The target is an AsnC family transcriptional regulator from Paracoccaceae.

Target sequence: MTICVFIQIRCKPGTTYKVAEDIALREIHSELYSTSGEYDLLMKLYIPSGEDVGKFINEHLLTIPDIERSVTTMTFKAF

Starting minibinder: GKRIFQFRFSAYDDEDEIKEIKRQMKSIYNAFKDEKDVNVVIQVFSEEFLSLFDDLPKNIKIEPGDGGDFDIDLDKVKFNN

Co-folded model of the target and the binder:
């Protein structure tokens, strides 16, 4: 069983493509899109049920220095 | 300025979801409490989550939800660091 998580990412100016490549190389996302507005990337991913989303963000996104902000939305139920 | 990582929990409707939110909040606290160069915002929907911790480190804030606005102004969230 996995948990679906959405993450909006704001990157340092001029670095969005570089951040997207780093995320792709880590093979952690299910879908990754460039977006307009306050955030530059939208990521959809699945983590195993019982795993910790905060630990995941700390281990995989905190280590990408060009990420300035993120918003992680956890989902509980799909319809 | 410091990097900001926000975690958003939606409205809930049963005790299992409440227990999972609390578990995830504690895990976020443990994962980020010693991070000096990042700030964390945990957005919740109920008062019982606002008092989950007795003391929060300076880099972690728990904020109420704003009733459907997904793009809260993080520049207005105050951190004591």
């Amino acid at each position: 069983m996995t948990i679906c998580v959405f993450i909006q990412i704001r990157c340092k100016p001029g670095t969005t493509y570089k951040v997207a490549e780093d995320i792709a190389l880590r093979e952690i996302h299910s879908e990754l899109y460039s977006t307009s507005g306050e955030y530059d990337l939208l990521m959809k991913l699945y983590i195993p049920s019982g795993e910790d989303v905060g630990k995941f963000i700390n281990e995989h996104l905190l280590t990408i220095p060009d990420i300035e902000r993120s918003v992680t939305t956890m989902t509980f139920k799909a319809f | 300025g410091k990097r900001i990582f926000q975690f958003r929990f939606s409205a809930y409707d049963d005790e299992d979801e409440i227990k999972e939110i609390k578990r995830q909040m504690k895990s976020i606290y443990n994962a980020f409490k010693d991070e000096k160069d990042v700030n964390v915002v945990i957005q919740v929907f109920s008062e019982e989550f606002l008092s989950l911790f007795d003391d929060l480190p300076k880099n972690i804030k728990i904020e109420p939800g704003d009733g459907g606005d997904f793009d809260i102004d993080l520049d207005k969230v105050k951190f004591n660091n």

All structures here are generated by a model, and all effects on binding are predicted from them rather than measured.

## Trial 1: Strand and helix

The swaps are F7->L, R8->K, E17->L and Q24->R. In the binder's first strand, F7 touches target V53, G54, I57 and T72, and R8 pairs with the target's backbone. In its first helix, E17 meets target F76, and Q24 hydrogen-bonds to target E51 and V53.

Predicted affinity decreases sharply. R24 reaches toward target T75 and F76, K8 and L17 preserve the old contacts, and L7 keeps only target T72. Changes at 7 and 24 are the likeliest causes.

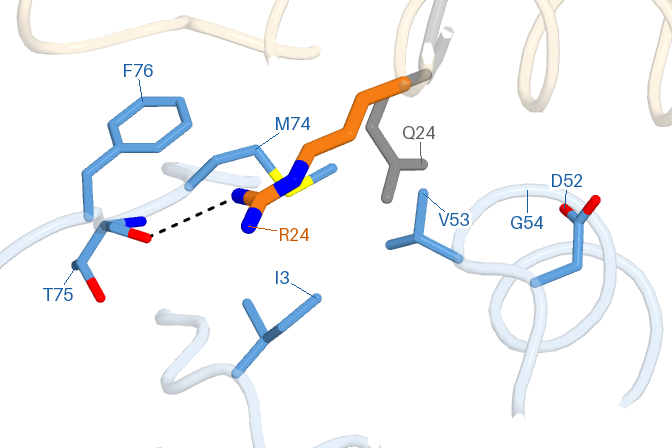
Q24->R near target V53, T75 and F76, with the old side chain gray, the new orange and the target blue. Throughout, dashed lines are the polar contacts of just the one model drawn; the text goes by what most predictions agree on, which may be fewer bonds.

## Trial 2: Positions 7 and 28

F7->L returns with I28->N, at a helix position that grazes target G54. The predicted effect is negative. L7 loses target V53 and G54, while N28 stays marginal. Leucine may underfill the ring's space, though a polar N28 could also hurt.

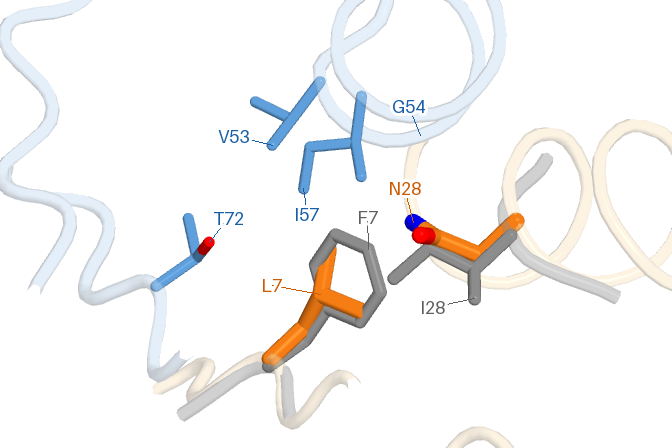
F7->L and I28->N beside target V53, G54, I57 and T72.

## Trial 3: The strand's beginning

This trial combines R3->S, I4->N, E20->Y and L74->K. Binder R3 lies against target L62 and hydrogen-bonds to nearby backbone, while I4 pairs with target E68 and S70. E20 touches target F76, and L74 touches target R69.

The variant underperforms in silico. N4 stays paired and Y20 adds target I3, but S3 retains only target I67, and binder K74 and D75 disengage. These losses plausibly outweigh the gains.

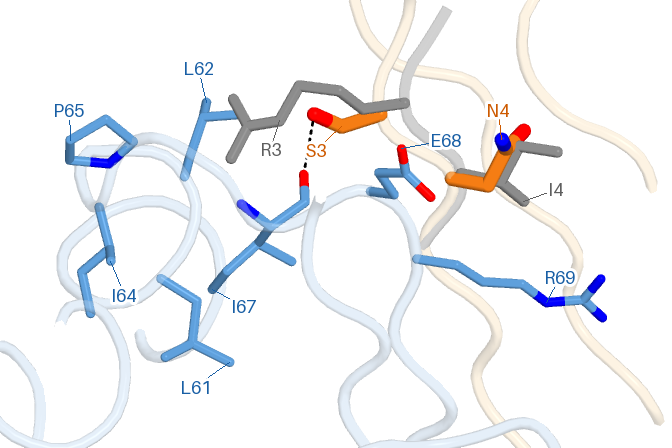
R3->S and I4->N near target L62, I67, E68 and R69.

## Trial 4: Polar exchanges

R8->Q alters a residue resting on target V71, and S27->T a helix residue hydrogen-bonded to target D52. Predicted affinity is essentially unchanged. Q8 stays paired and bonds to target T73, while T27 loses its hydrogen bond, so the effects may cancel.

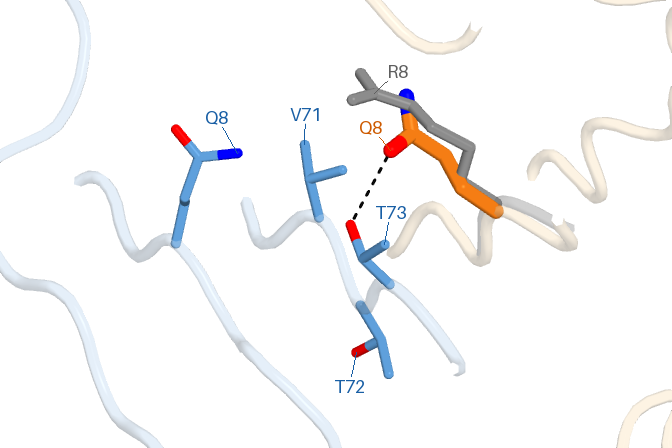
R8->Q beside target V71, T72 and T73.

## Trial 5: Along the helix

Q24->E and A31->L change residues that hydrogen-bond to the target's backbone and to its N58, respectively. The predicted effect is neutral. L31 covers target G54 and K55, while E24 bonds to backbone but approaches negatively charged target D52. Repulsion may offset the added packing.

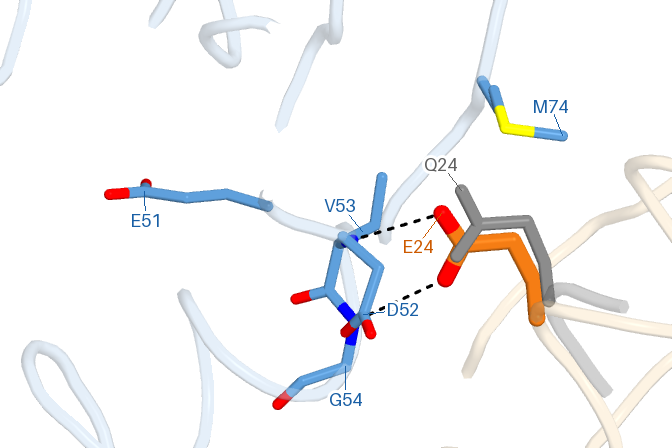
Q24->E near target D52, V53 and G54.

## Trial 6: Around the hydrophobic face

F7->L comes with F9->R, I21->L and E35->D. Binder F9, I21 and E35 lean on target M74, F76 and L62, respectively.

The predicted effect is strongly negative. The binder shifts, L7 moves to target M74, and R9 finds no stable partner. Removing both rings probably weakens the hydrophobic anchoring.

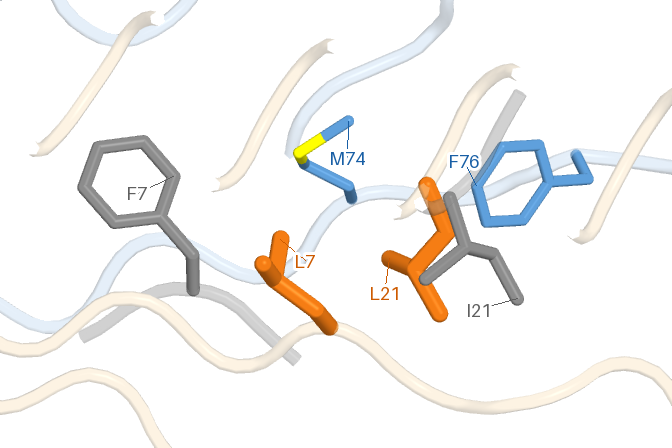
F7->L and I21->L near target M74 and F76, with the old binder laid onto the new pose.

## Trial 7: A loop and the third strand

S10->P changes the loop after the first strand, and E63->L the third strand. Neither original residue has a lasting target contact.

Predicted affinity increases, and this variant replaces the starting design as the running best, carrying both swaps forward. P10 nestles against target M74, T75 and F76, while L63 stays unengaged. Proline, which adds nonpolar surface and stiffens the backbone, is the likelier contributor, but it is not tested alone.

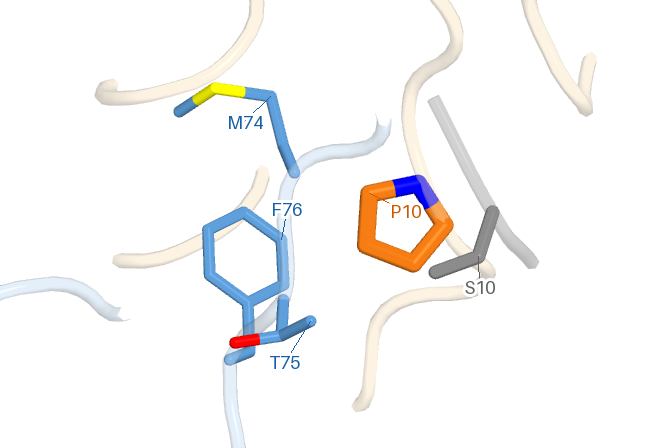
S10->P beside target M74, T75 and F76.

## Trial 8: Toward the helix's end

The swaps are R8->L, S27->K, A31->Y and E35->I. Binder R8 now hydrogen-bonds to target T73, S27 to target D52, and both A31 and E35 to target N58.

The variant roughly matches the running best in silico. L8 keeps the strand pairing, Y31 spreads over target G54, K55 and N58, and I35 makes little contact. New packing may compensate for lost polar bonds.

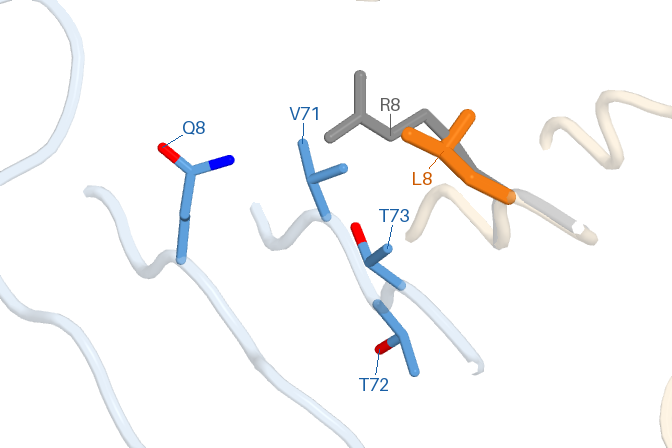
R8->L near target V71, T72 and T73.

## Trial 9: Positions 20 and 72

E20->L replaces a neighbor of target F76, and I72->V a loop residue without a target partner. Predicted affinity holds steady. L20 adds target I3, but binder F7, Q24 and S27 shed contacts, perhaps cancelling the gain.

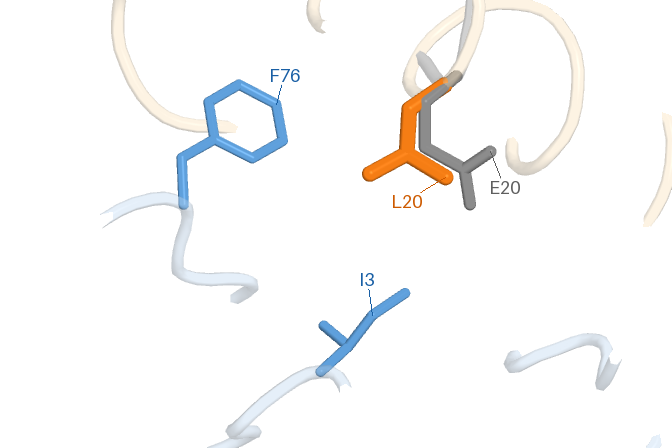
E20->L beside target I3 and F76.

## Trial 10: Two glutamines

R3->Q shortens the side chain lying on target L62, and F32->Q removes a ring from target G54, I57 and N58. Predicted affinity decreases. Q3 still bonds to the target's backbone and Q32 bonds to target N58, but both lose their packing, which hydrogen bonds apparently cannot replace.

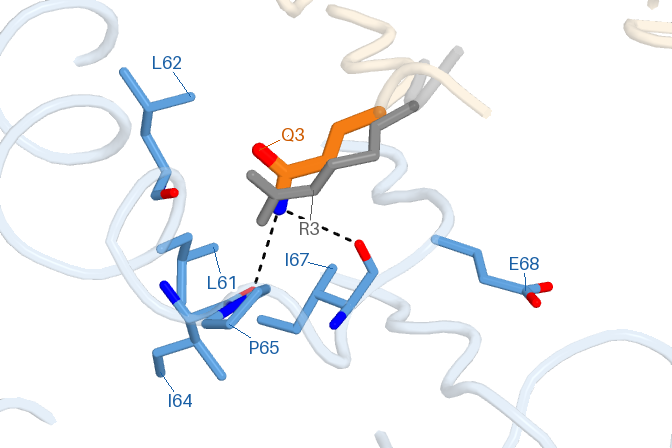
R3->Q near target L62, I64 and I67.

## Trial 11: Positions 31 and 75

A31->L, beside target N58, now accompanies D75->Q, at a loop residue salt-bridged to target R69. The predicted effect is negligible. L31 again covers target G54 and K55, and Q75 disengages, suggesting that the salt bridge is dispensable.

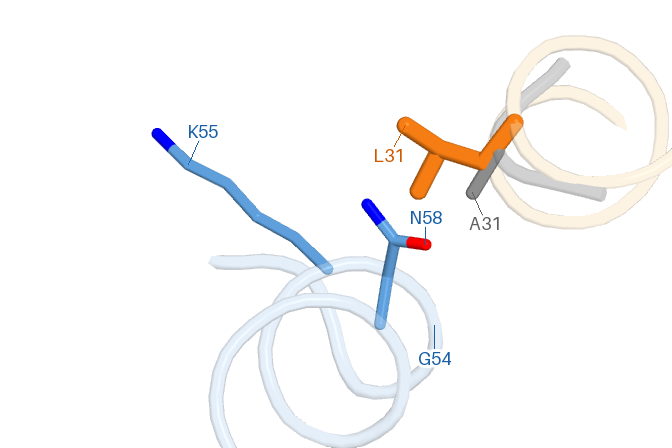
A31->L beside target G54, K55 and N58.

## Trial 12: Positions 8 and 17

R8->P alters a residue paired with target T72 and M74, and E17->Q one touching target F76. This design underperforms in silico. Q17 keeps its contact, and P8 touches target M74 and F76 but no longer pairs. Proline lacks a backbone NH, which probably explains the disrupted sheet.

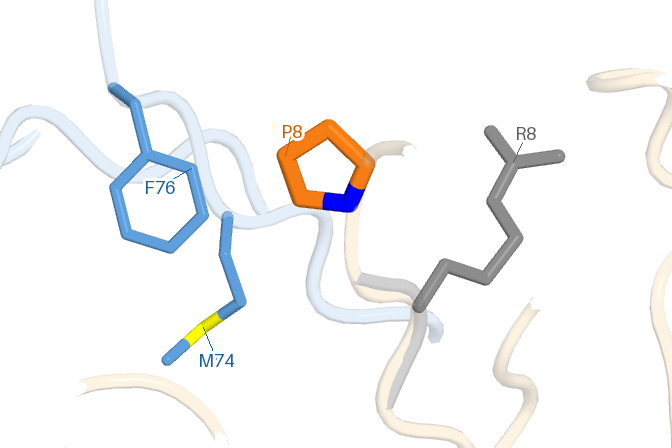
R8->P near target M74 and F76, with the old binder laid onto the new pose.

## Trial 13: Across the interface

Here the swaps are R3->L, F9->A, R23->Q and A31->P. The original residues engage target L62, M74, D52 and N58, respectively, R23 through a salt bridge.

Predicted affinity decreases greatly. The model cannot place the binder reliably, so no contacts explain the result. Proline may distort the helix while the other swaps remove support.

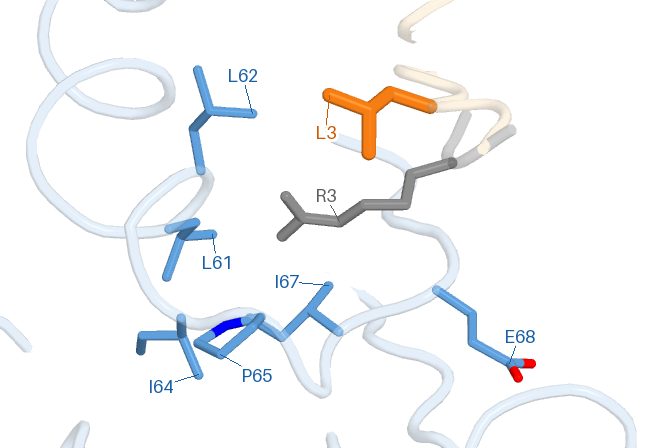
R3->L near target L62, I64 and I67, with the variant laid onto the earlier pose.

## Trial 14: The strand's middle

This trial makes F5->W, Q6->R, F7->H and I21->M. Binder F5 sits among target I57, L61, L62 and I67, beside F7's patch. Q6 pairs with target S70 and T72, and I21 meets target F76.

The variant underperforms badly in silico. W5 and R6 preserve their contacts, but H7 keeps only target T72, and M21 largely withdraws. Polar histidine seems poorly suited to this hydrophobic patch, although the other swaps may contribute.

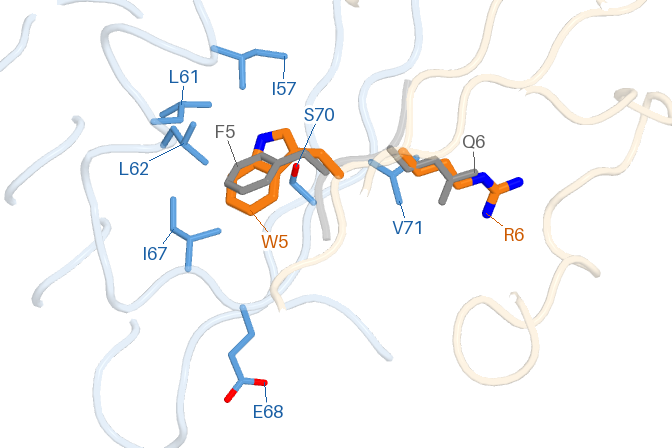
F5->W and Q6->R near target I57, L61, L62 and V71.

## Trial 15: Aliphatic side chains

R3->M, Q6->L, F9->L and F32->L replace neighbors of target L62, V71, M74 and I57, respectively. Predicted affinity hardly moves.

L6 and L9 keep their contacts, while L32 only skims the target. M3 loses arginine's hydrogen bonds but, unlike serine or glutamine, still touches target L62. Nonpolar contact may therefore matter more here than those bonds.

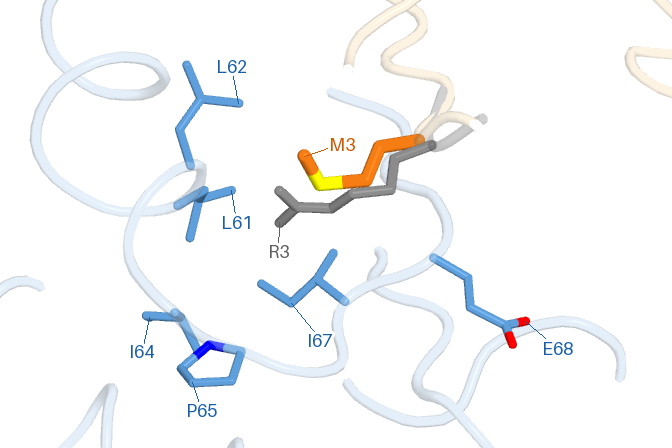
R3->M beside target L62, I64 and I67.

## Trial 16: The connecting loop

A11->V changes a residue brushing target F76, and D13->K reverses a charge paired with target K77. The predicted effect is neutral. V11 remains peripheral and K13 loses the salt bridge, which may be worth little in competition with water.

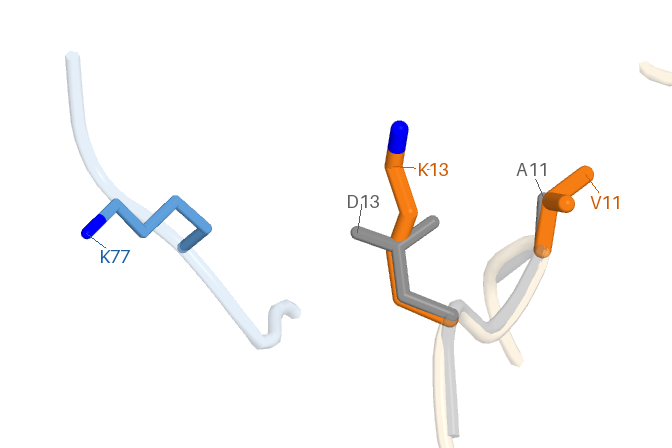
A11->V and D13->K near target K77.

## Trial 17: Positions 9 and 13

F9->L and D13->G alter the partners of target M74 and K77. In silico, the result is about level with the running best. L9 still reaches target M74 and G13 has no partner, again suggesting that neither the ring nor the bridge is required.

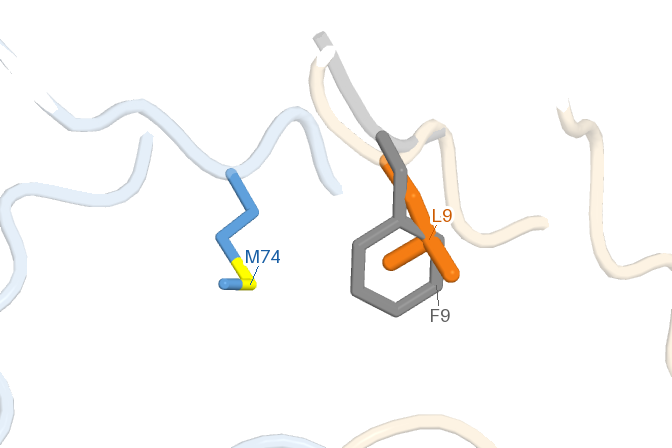
F9->L beside target M74.

## Trial 18: Branched side chains

The swaps are I4->L, Q6->V, F9->I and E20->L. The outgoing residues touch target R69, V71, M74 and F76, respectively.

The variant outperforms in silico and becomes the running best, with all four swaps retained. L4 and V6 preserve the pairing, I9 makes little contact, and L20 spans target M1, I3 and F76. Binder Q24 also gains target I3 and D52. Valine's preference for strands may complement the broader packing, since E20->L brought no predicted gain in trial 9.

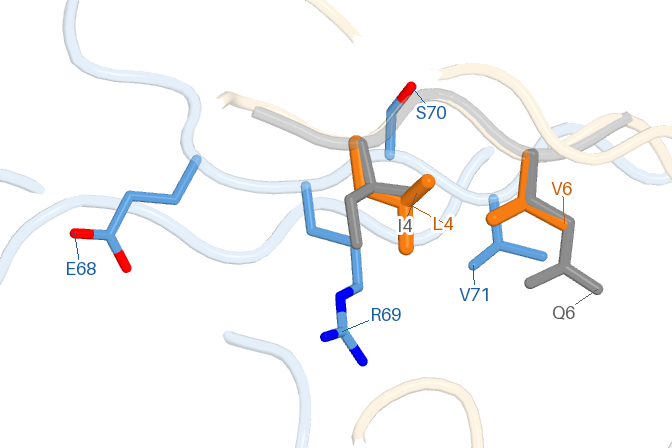
Q6->V and I4->L along target E68, R69, S70 and V71.

## Trial 19: Strand, loop and helix

L4->A and L20->M revisit the leucines on target R69 and F76. Alongside them, Y12->I changes a faint contact with target F76, and D13->I the partner of target K77.

The predicted effect is large and negative. A4 stays paired but loses target R69, M20 keeps only target F76, and neither isoleucine engages. Reduced packing and a disturbed loop are both plausible causes.

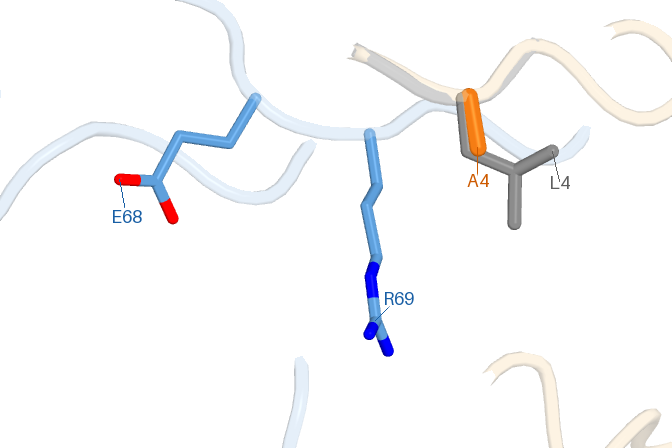
L4->A near target E68 and R69.

## The resulting design

The overall best comes from trial 18 and carries I4->L, Q6->V, F9->I, S10->P, E20->L and E63->L. Its predicted affinity exceeds that of the starting design, and its interface is confidently modelled.

Final sequence: GKRLFVFRIPAYDDEDEIKLIKRQMKSIYNAFKDEKDVNVVIQVFSEEFLSLFDDLPKNIKILPGDGGDFDIDLDKVKFNN

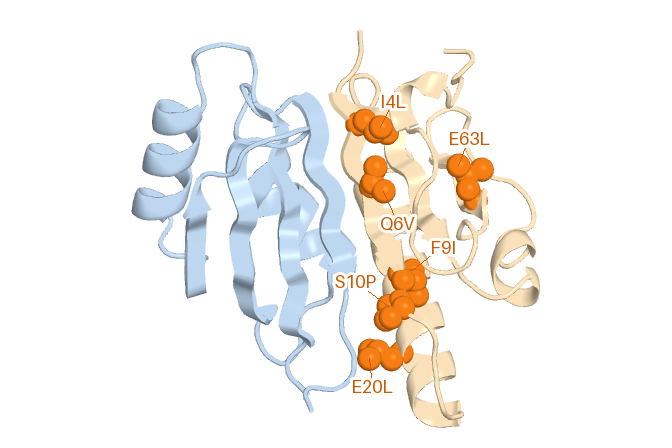
The final complex, with the target pale blue, the binder pale orange and changed side chains as orange spheres.

## What this target wants

The predictions favor a binder strand whose positions 4, 6 and 8 pair with the target's backbone from E68 to M74. Leucine at 4 and valine at 6 suit it, while 8 accepts arginine, glutamine or leucine. Binder F5 and F7 cover the hydrophobic face of the target's helix, and every variant replacing F7 underperforms, though always alongside other swaps.

Around this core, the models favor a long side chain at binder position 3 that reaches target L62, a hydrophobic residue at 32, and a hydrogen-bonding one such as glutamine at 24. Proline at 10 and leucine at 20 extend nonpolar coverage around target F76. The salt bridges from binder D13 and D75 appear optional.

The predictions argue against proline within the paired strand or the helix, polar replacements at 7 or 32, and small side chains at 3 or 4.